Sequence edits to a nanobody against a Paenibacillus Fe/B12-binding domain protein

The target was a Paenibacillus protein containing an Fe/B12 periplasmic-binding domain, and the sequence used may cover only one domain of it.

Target sequence: MWQRLYSDILRPGETASALFYDHGNHLFAMGMSGLSTALYAPGGLQPTEEIQDILDQELGFAEVDPARLHSYAGDRVFMLILEREDSRTAMEQLLQSPVWSSLPAVRKGQAYQLDGTKWNSGDALTRERLLALLPKLLSGQHS

Starting nanobody (VHH) sequence: EVQLVESGGGLVQAGGSLRLSCVASGIDDDLFRMAWYRQPPGNERDWVATILGDGANYADSVKGRFTVSRDNAKNTLYLQMNSLEPEDTATYYCWDRFRKIWGQGTLVTVSS

Structure prediction before any mutation:
């Protein structure tokens, strides 16, 4: 289990959220798919109560009102980003806003911006990338 | 300009399976926020499933029987339909939620 390989990094009961910002300027919390499937594997990270509600409904995702972002954010936040071509976008404004910067995960350096095209898949290659990269991200040794 | 073309419809016996395809052309990014809808004869268009990345949400009537997936290398969205019932008879459409465009539809007829 990937948790057992990196047990020195994770604390028991640590929560995580996978959020997705799409190129249509909508924010989502991911449930039964993508990176979340790897994060919530046995011995891994735990969903927050809001993410658990998504999982209990057997949903792959749910839309998030940005004003309520604090309700979805766990101890570690993985922000999956699809759109990058605009010089100033609503996504960049959100990530510079008080609603984002006040999150405990952000203040503790436990919020990670990841390429949504590479990391929002449940395939074997994405899982191998995750196992190779997560120790560095979670320890703060590599960004 | 993005265009969506569905295929794979046809006549199938109840209990059977079909796989529908939706090929996008003129696209310059991934098919990340797409949906399937269906229109039964003489009725309104009903939501079937939405995919966001590899995450998917399904209508209760198809949950457990239908699976949506995508192949970004081929710019293709799929709908795998298993355990088909006569009530699944409809014209099936793919929908690009971001660009607000529809495909032309593909007819599925499920005979008893």
């Amino acid at each position: 289990m990937w948790q057992r390989l990196y047990s020195d990094i994770l604390r028991p009961g640590e929560t995580a959220s996978a959020l997705f910002y799409d190129h249509g300027n909508h924010l989502f919390a991911m449930g039964m798919s993508g990176l979340s499937t790897a994060l919530y594997a046995p011995g891994g990270l735990q969903p927050t109560e809001e993410i658990q509600d998504i999982l209990d409904q057997e949903l792959g995702f749910a839309e998030v009102d940005p004003a309520r972002l604090h309700s979805y954010a766990g101890d570690r936040v993985f922000m999956l980003i699809l759109e990058r071509e605009d010089s100033r976008t609503a996504m960049e404004q959100l990530l510079q806003s008080p609603v984002w910067s006040s999150l405990p995960a952000v203040r503790k350096g436990q919020a990670y911006q990841l390429d949504g095209t590479k990391w929002n898949s449940g395939d074997a290659l994405t899982r191998e990338r995750l196992l190779a990269l997560l120790p560095k991200l979670l320890s703060g040794q590599h960004s | 300009e993005v265009q969506l073309v569905e295929s794979g419809g046809g006549l199938v016996q109840a209990g059977g399976s079909l796989r529908l395809s939706c090929v996008a052309s003129g696209i310059d990014d991934d098919l990340f926020r797409m949906a399937w809808y269906r229109q039964p004869p003489g009725n309104e268009r009903d939501w079937v499933a939405t995919i966001l990345g590899d995450g998917a949400n399904y209508a209760d009537s198809v949950k457990g029987r239908f699976t949506v997936s995508r192949d970004n290398a081929k710019n293709t969205l799929y709908l795998q339909m298993n355990s088909l019932e006569p009530e699944d008879t409809a014209t099936y459409y793919c929908w690009d939620r971001f660009r607000k465009i529809w495909g032309q539809g593909t007819l599925v007829t499920v005979s008893s």

The site combined a hydrophobic group of target strand residues (F20, F28, M30, F61, L80) with more polar surroundings: D22, H23, R84, S33, G60 and the stretch from G116 to G122. All structures and outcomes here were computed by modelling the complex, and none was measured. Numbering runs sequentially along each chain, without an antibody scheme.

In the starting model, binder F32 in CDR1 lay against target F20, L82 and T117, and binder R33 formed a salt bridge with target D22. CDR2 placed L52 among the hydrophobic strand residues and made hydrogen bonds through positions 54 to 57. In CDR3, F98 rested on target H23 and G24. Each step edited the parent, meaning the best design up to that point. Residues below belong to the binder unless marked as the target's.

Step 1. D29N+F32V+N57W was predicted to weaken binding greatly, and no reliable pose emerged. In the parent, D29 only grazed target H23, but F32 covered a hydrophobic patch, and N57 lay on target L59 and F61 while hydrogen bonding to the backbone of target G60 and F61. Valine has less reach than phenylalanine, and tryptophan cannot copy a small amide's bonding geometry, so either could have been responsible.

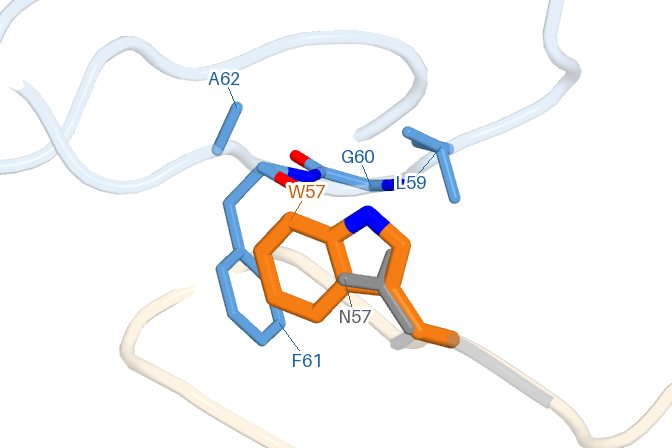
N57W overlaid on the parent's pose near target L59, G60, F61 and A62, with the old side chain gray, the new one orange and target residues blue. Dashes in these pictures mark polar contacts in a single prediction; the description keeps to bonds found in a majority of the models.

Step 2. With D30S+N57S, the modelled interface deteriorated sharply and the nanobody could not be placed with confidence. D30 had made only marginal contact with target T117, which made N57 the likelier source of the loss. Serine can hydrogen bond, but may have been too short to reach the target backbone.

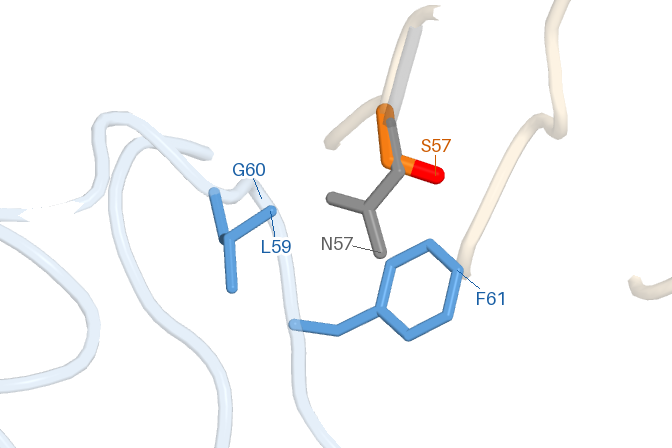
N57S overlaid on the parent's pose beside target L59, G60 and F61.

Step 3. F32A+G53L was predicted to be strongly deleterious, leaving no dependable model of the complex. Alanine removed the ring that had covered target F20, L82 and T117. Leucine added bulk to CDR2 where glycine had just brushed target N120. Lost hydrophobic contact and a crowded loop were both plausible causes.

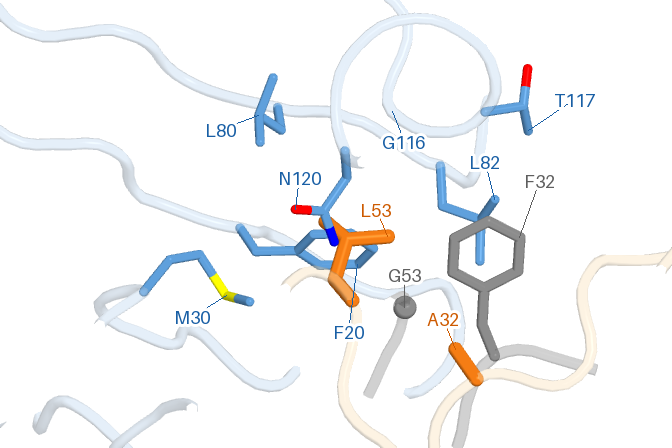
F32A and G53L overlaid on the parent's pose, with target F20, M30, L80, L82, T117 and N120.

Step 4. G55V+R97L was predicted to strengthen binding. G55 had offered a backbone hydrogen bond to target S33, whereas valine nestled against target M30, S33 and G60. Neighbouring A56 lost its backbone bond to target G60. Neither arginine nor leucine at CDR3 position 97 held a steady contact, so the added nonpolar surface at 55 was the more visible explanation, though it was not tested alone. This variant became the parent.

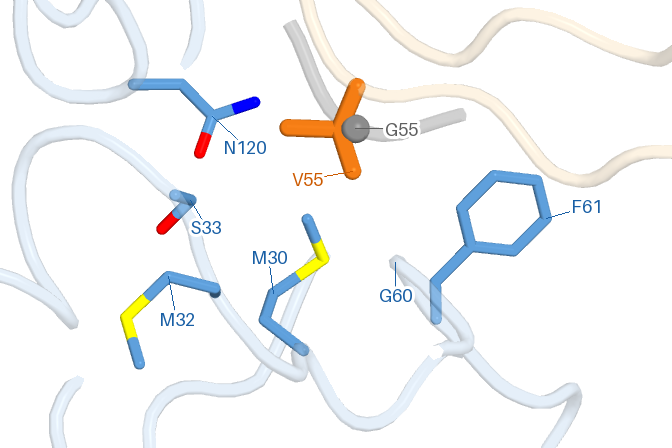
G55V beside target M30, M32, S33 and G60.

Step 5. R33F+V55A+F98S left predicted binding about unchanged. F33 stayed on target F28 but gave up the arginine's contact with target H26 and its salt bridge to target D22. A55 no longer reached target M30. S98 exchanged the ring's contacts with target H23, G24 and R84 for a hydrogen bond to that arginine. New contacts from D30, F32 and D54 may have offset the losses. The parent was kept.

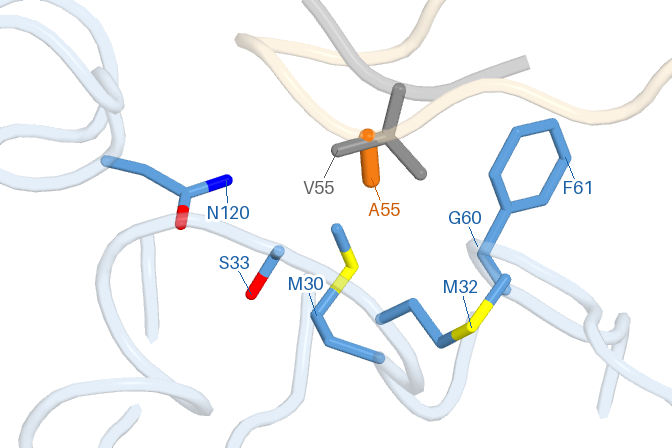
V55A near target M30, S33, G60 and F61.

Step 6. The modelled interface deteriorated severely with T50S+L52D, and the pose became uncertain. L52 had sat among target F20, F28, M30 and F61, with T50 also touching target F61. Burying a carboxylate among such side chains is costly because it sheds water without gaining a polar partner. That probably mattered more than the methyl group lost at 50.

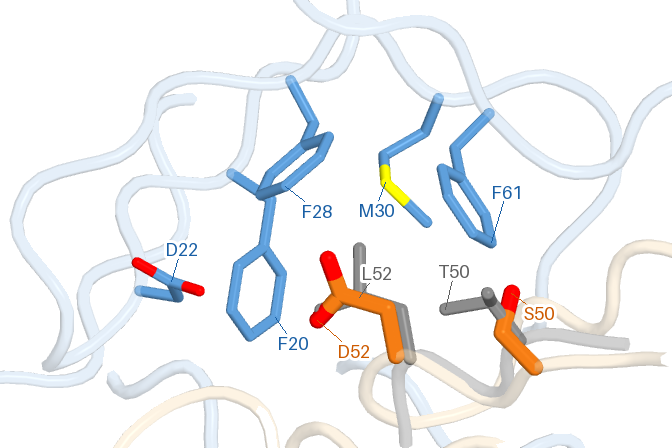
L52D and T50S overlaid on the parent's pose, with target F20, D22, F28, M30 and F61.

Step 7. V55Q+F98S was predicted to weaken binding markedly, with no trustworthy pose. F98S had been tolerated in step 5, although in different company, so suspicion fell on the glutamine. Its longer, polar side chain may not have fitted where valine met target M30, S33 and G60.

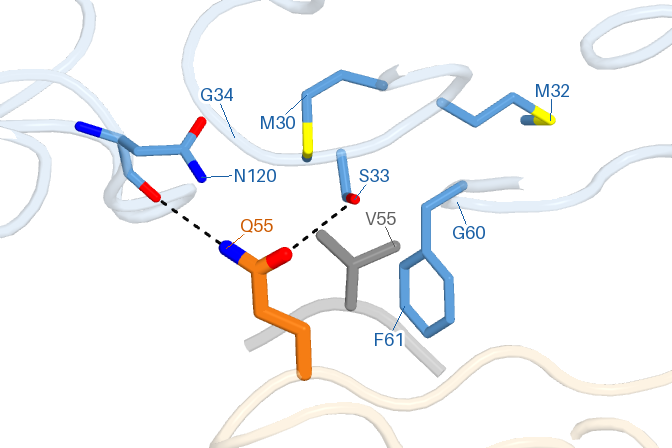
V55Q near target M30, S33, G34 and G60.

Step 8. R33F+L97R+F98L was predicted to be beneficial. F33 lay against target F20 and F28, trading a salt bridge for aromatic contact. The restored R97, which had no steady partner at the start, took over the bridge to target D22. L98 contacted target D22 and H23 and made a backbone hydrogen bond to the latter, while V55 drew away from target M30. Since R33F also appeared in neutral step 5, the gain may have depended on pairing the ring with a replacement charge. All three edits were carried forward.

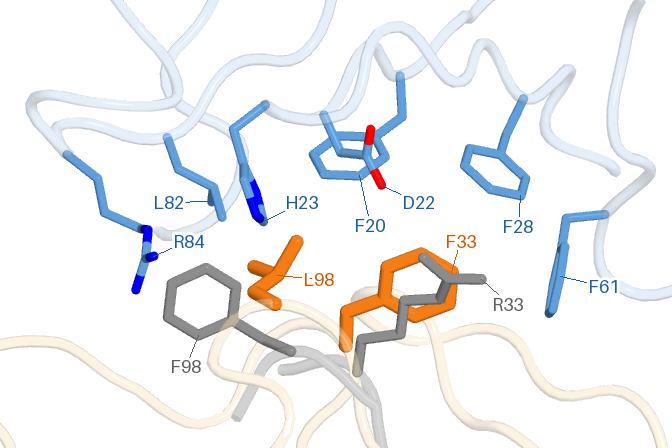
R33F and F98L with target F20, D22, H23, F28 and R84.

Step 9. The modelled interface improved with V55G+A56T. Glycine surrendered the valine's contacts with target S33, G60 and F61, but position 56 regained its backbone hydrogen bond to target G60. The starting design had that bond with G55 and A56, so its return may have reflected glycine's flexibility more than the threonine. F32 gained target L80 and N120, D30 replaced D54 in hydrogen bonding to target N120, and L98 eased off target D22 and H23. This became the new parent.

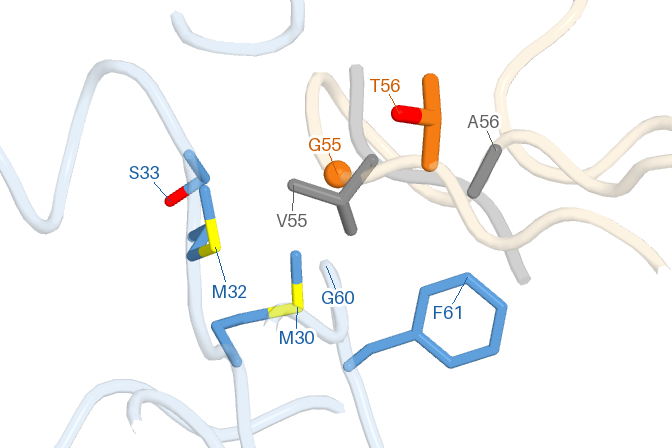
V55G and A56T beside target M30, S33, G60 and F61.

Step 10. For F32I+F33G+D54E, the prediction was a large loss of binding. I32 kept target F20 and L82 and touched target T117, but lacked the ring's reach to target L80, G116 and N120. G33 left target F28 without its aromatic partner. E54 gained a backbone bond to target N120 but lost the aspartate's bond to the backbone of target G34. L52 also slipped off target M30, suggesting a general loosening of the hydrophobic centre.

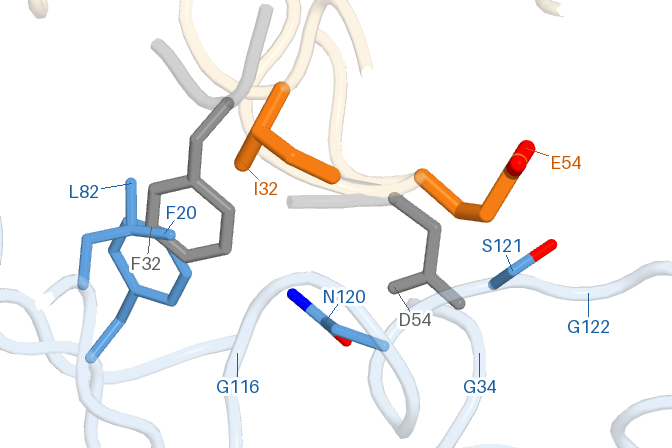
D54E and F32I with target F20, G34, L82, N120 and S121.

Step 11. L52V+D54Q+L98M was predicted to be highly deleterious. The shorter V52 no longer reached target F28, and Q54, like E54, exchanged the bond to target G34 for a backbone bond to target N120. F32 lost target L80 and N120. M98 left target F20 and spread across target D22, H23, L82 and R84, but these peripheral contacts evidently did not compensate.

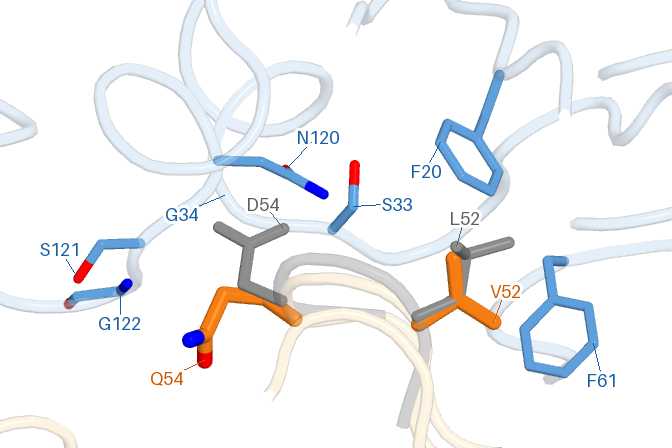
D54Q and L52V with target F20, S33, G34, F61 and N120.

Step 12. D54K+T56H was predicted to weaken binding. H56 preserved the backbone bond to target G60, which needs no particular side chain. K54 stayed near target S33 and S121 but lost the bond to target G34, as expected of an amine that cannot accept a hydrogen bond. Framework R70 and N72 also lost their bonds to target N120. The contacts pointed mainly to position 54.

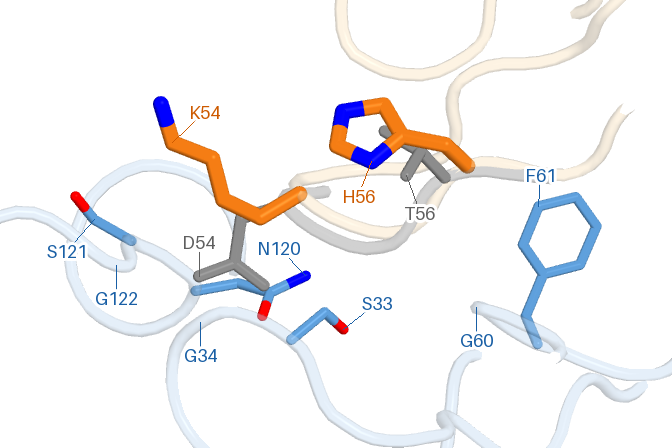
D54K and T56H with target S33, G34, G60, N120 and S121.

Step 13. D29E+D30P+K100D was predicted to be neutral. E29 exchanged a salt bridge with target R84 for a bond to its backbone, and approached the like-charged target E83. P30 still touched target T117 but could not hydrogen bond to target N120. Position 100 in CDR3 had little contact before and nothing steady after. New bonds from D54 to the backbone of target N120 and G122 may have balanced the losses, and the parent stood.

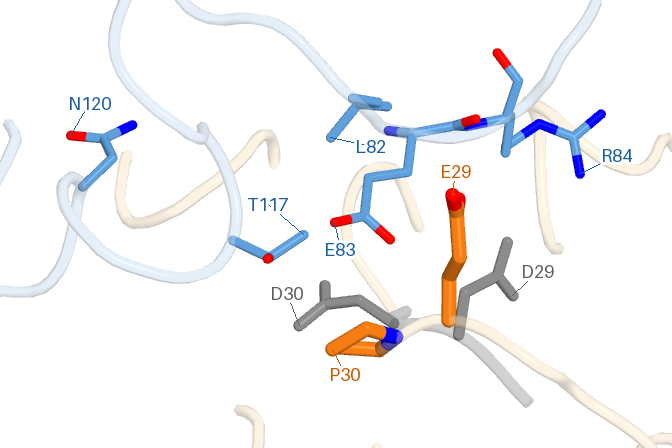
D29E and D30P near target E83, R84, T117 and N120.

Step 14. Under L52K+L98Y, the modelled interface deteriorated drastically and no convincing pose remained. Lysine brought a charge into the hydrophobic cluster of target F20, F28, M30 and F61, echoing the aspartate of step 6. Tyrosine might have crowded target F20 and R84, but earlier parents had carried a ring at 98, making L52K the stronger suspect.

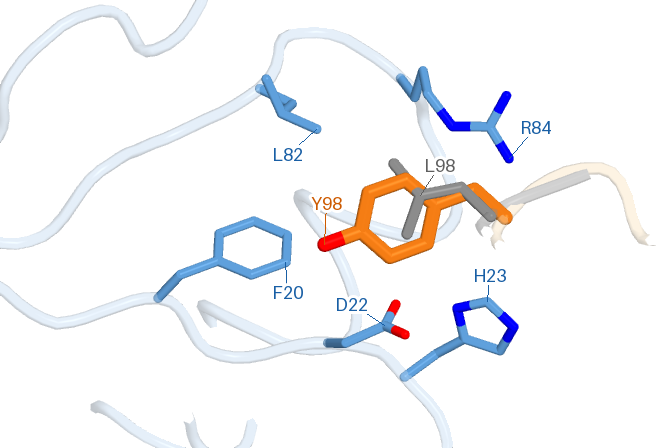
L98Y overlaid on the parent's pose near target F20, D22, H23, L82 and R84.

Step 15. F32Y+L98W was predicted to be deleterious. Y32 hydrogen bonded to target N120 but lost target L80, perhaps because its hydroxyl favored a more polar position. W98 left target F20 for a broad surface spanning target D22, H23, L82, R84 and S87. Meanwhile D30 lost its bond to target N120, and D54 switched from the backbone of target G34 to that of target G122. The larger side chains may have displaced well-fitted contacts.

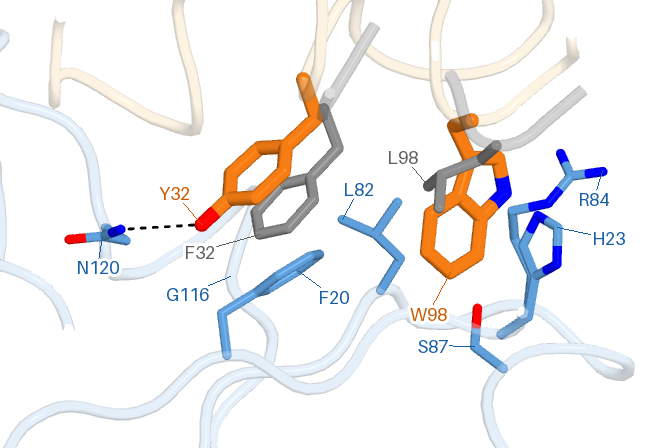
L98W and F32Y with target F20, H23, L82, R84 and N120.

Step 16. D29S+G53P was predicted to weaken binding severely, and the model found no secure pose. Serine removed the salt bridge to target R84, although step 13 had absorbed that loss. Proline was therefore the likelier cause: G53 hardly contacted the target, but a rigid backbone there could have distorted the loop between L52 and D54.

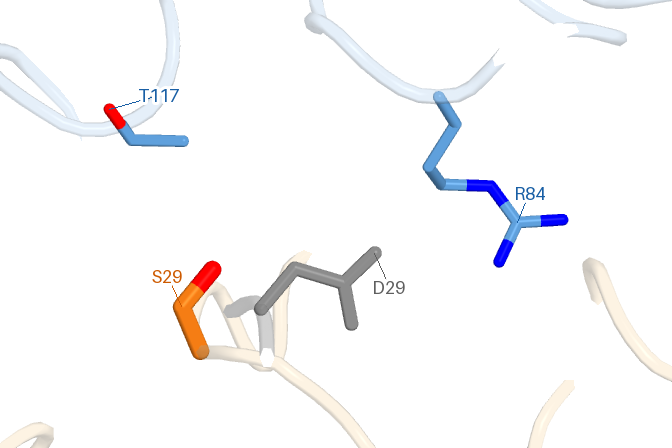
D29S overlaid on the parent's pose near target R84 and T117.

The best design was the one from step 9, with a confidently modelled interface and predicted binding far stronger than at the start. Positions 55 and 97 had reverted, leaving R33F+A56T+F98L as the net change.

Final sequence: EVQLVESGGGLVQAGGSLRLSCVASGIDDDLFFMAWYRQPPGNERDWVATILGDGTNYADSVKGRFTVSRDNAKNTLYLQMNSLEPEDTATYYCWDRLRKIWGQGTLVTVSS

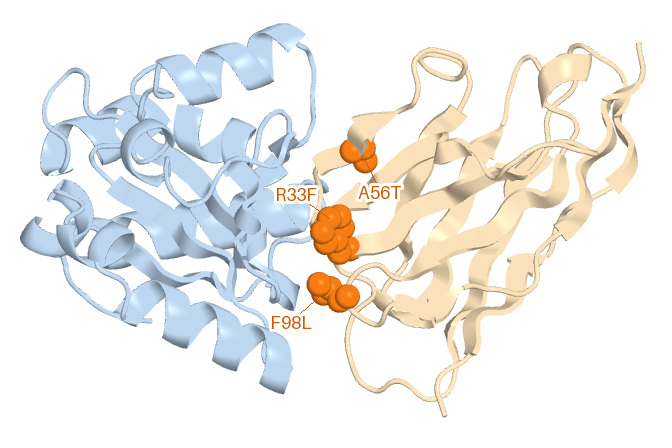
The final complex, with the target pale blue, the binder pale orange and side chains that differ from the start as orange spheres.

Taken together, the predictions favored a hydrophobic centre: binder F32 against target F20, L80 and L82, L52 among target F20, F28, M30 and F61, and F33 on target F28, with R97 supplying the charge for target D22. Around it they favored short polar side chains that bond to the target backbone, namely D54 at target G34 and N57 at target G60 and F61. Glycine at 53 and 55 appeared to suit CDR2, with the backbone of 56 meeting target G60, though valine and alanine were also accommodated at 55. Leucine served at 98, while 29, 30 and 100 seemed more permissive.

The predictions disfavored designs with a charged or shorter residue at 52, a replacement for phenylalanine at 32 or asparagine at 57, a longer side chain at 54, glutamine at 55, or leucine or proline at 53. Because edits always came in combination, these preferences remain inferences about each position.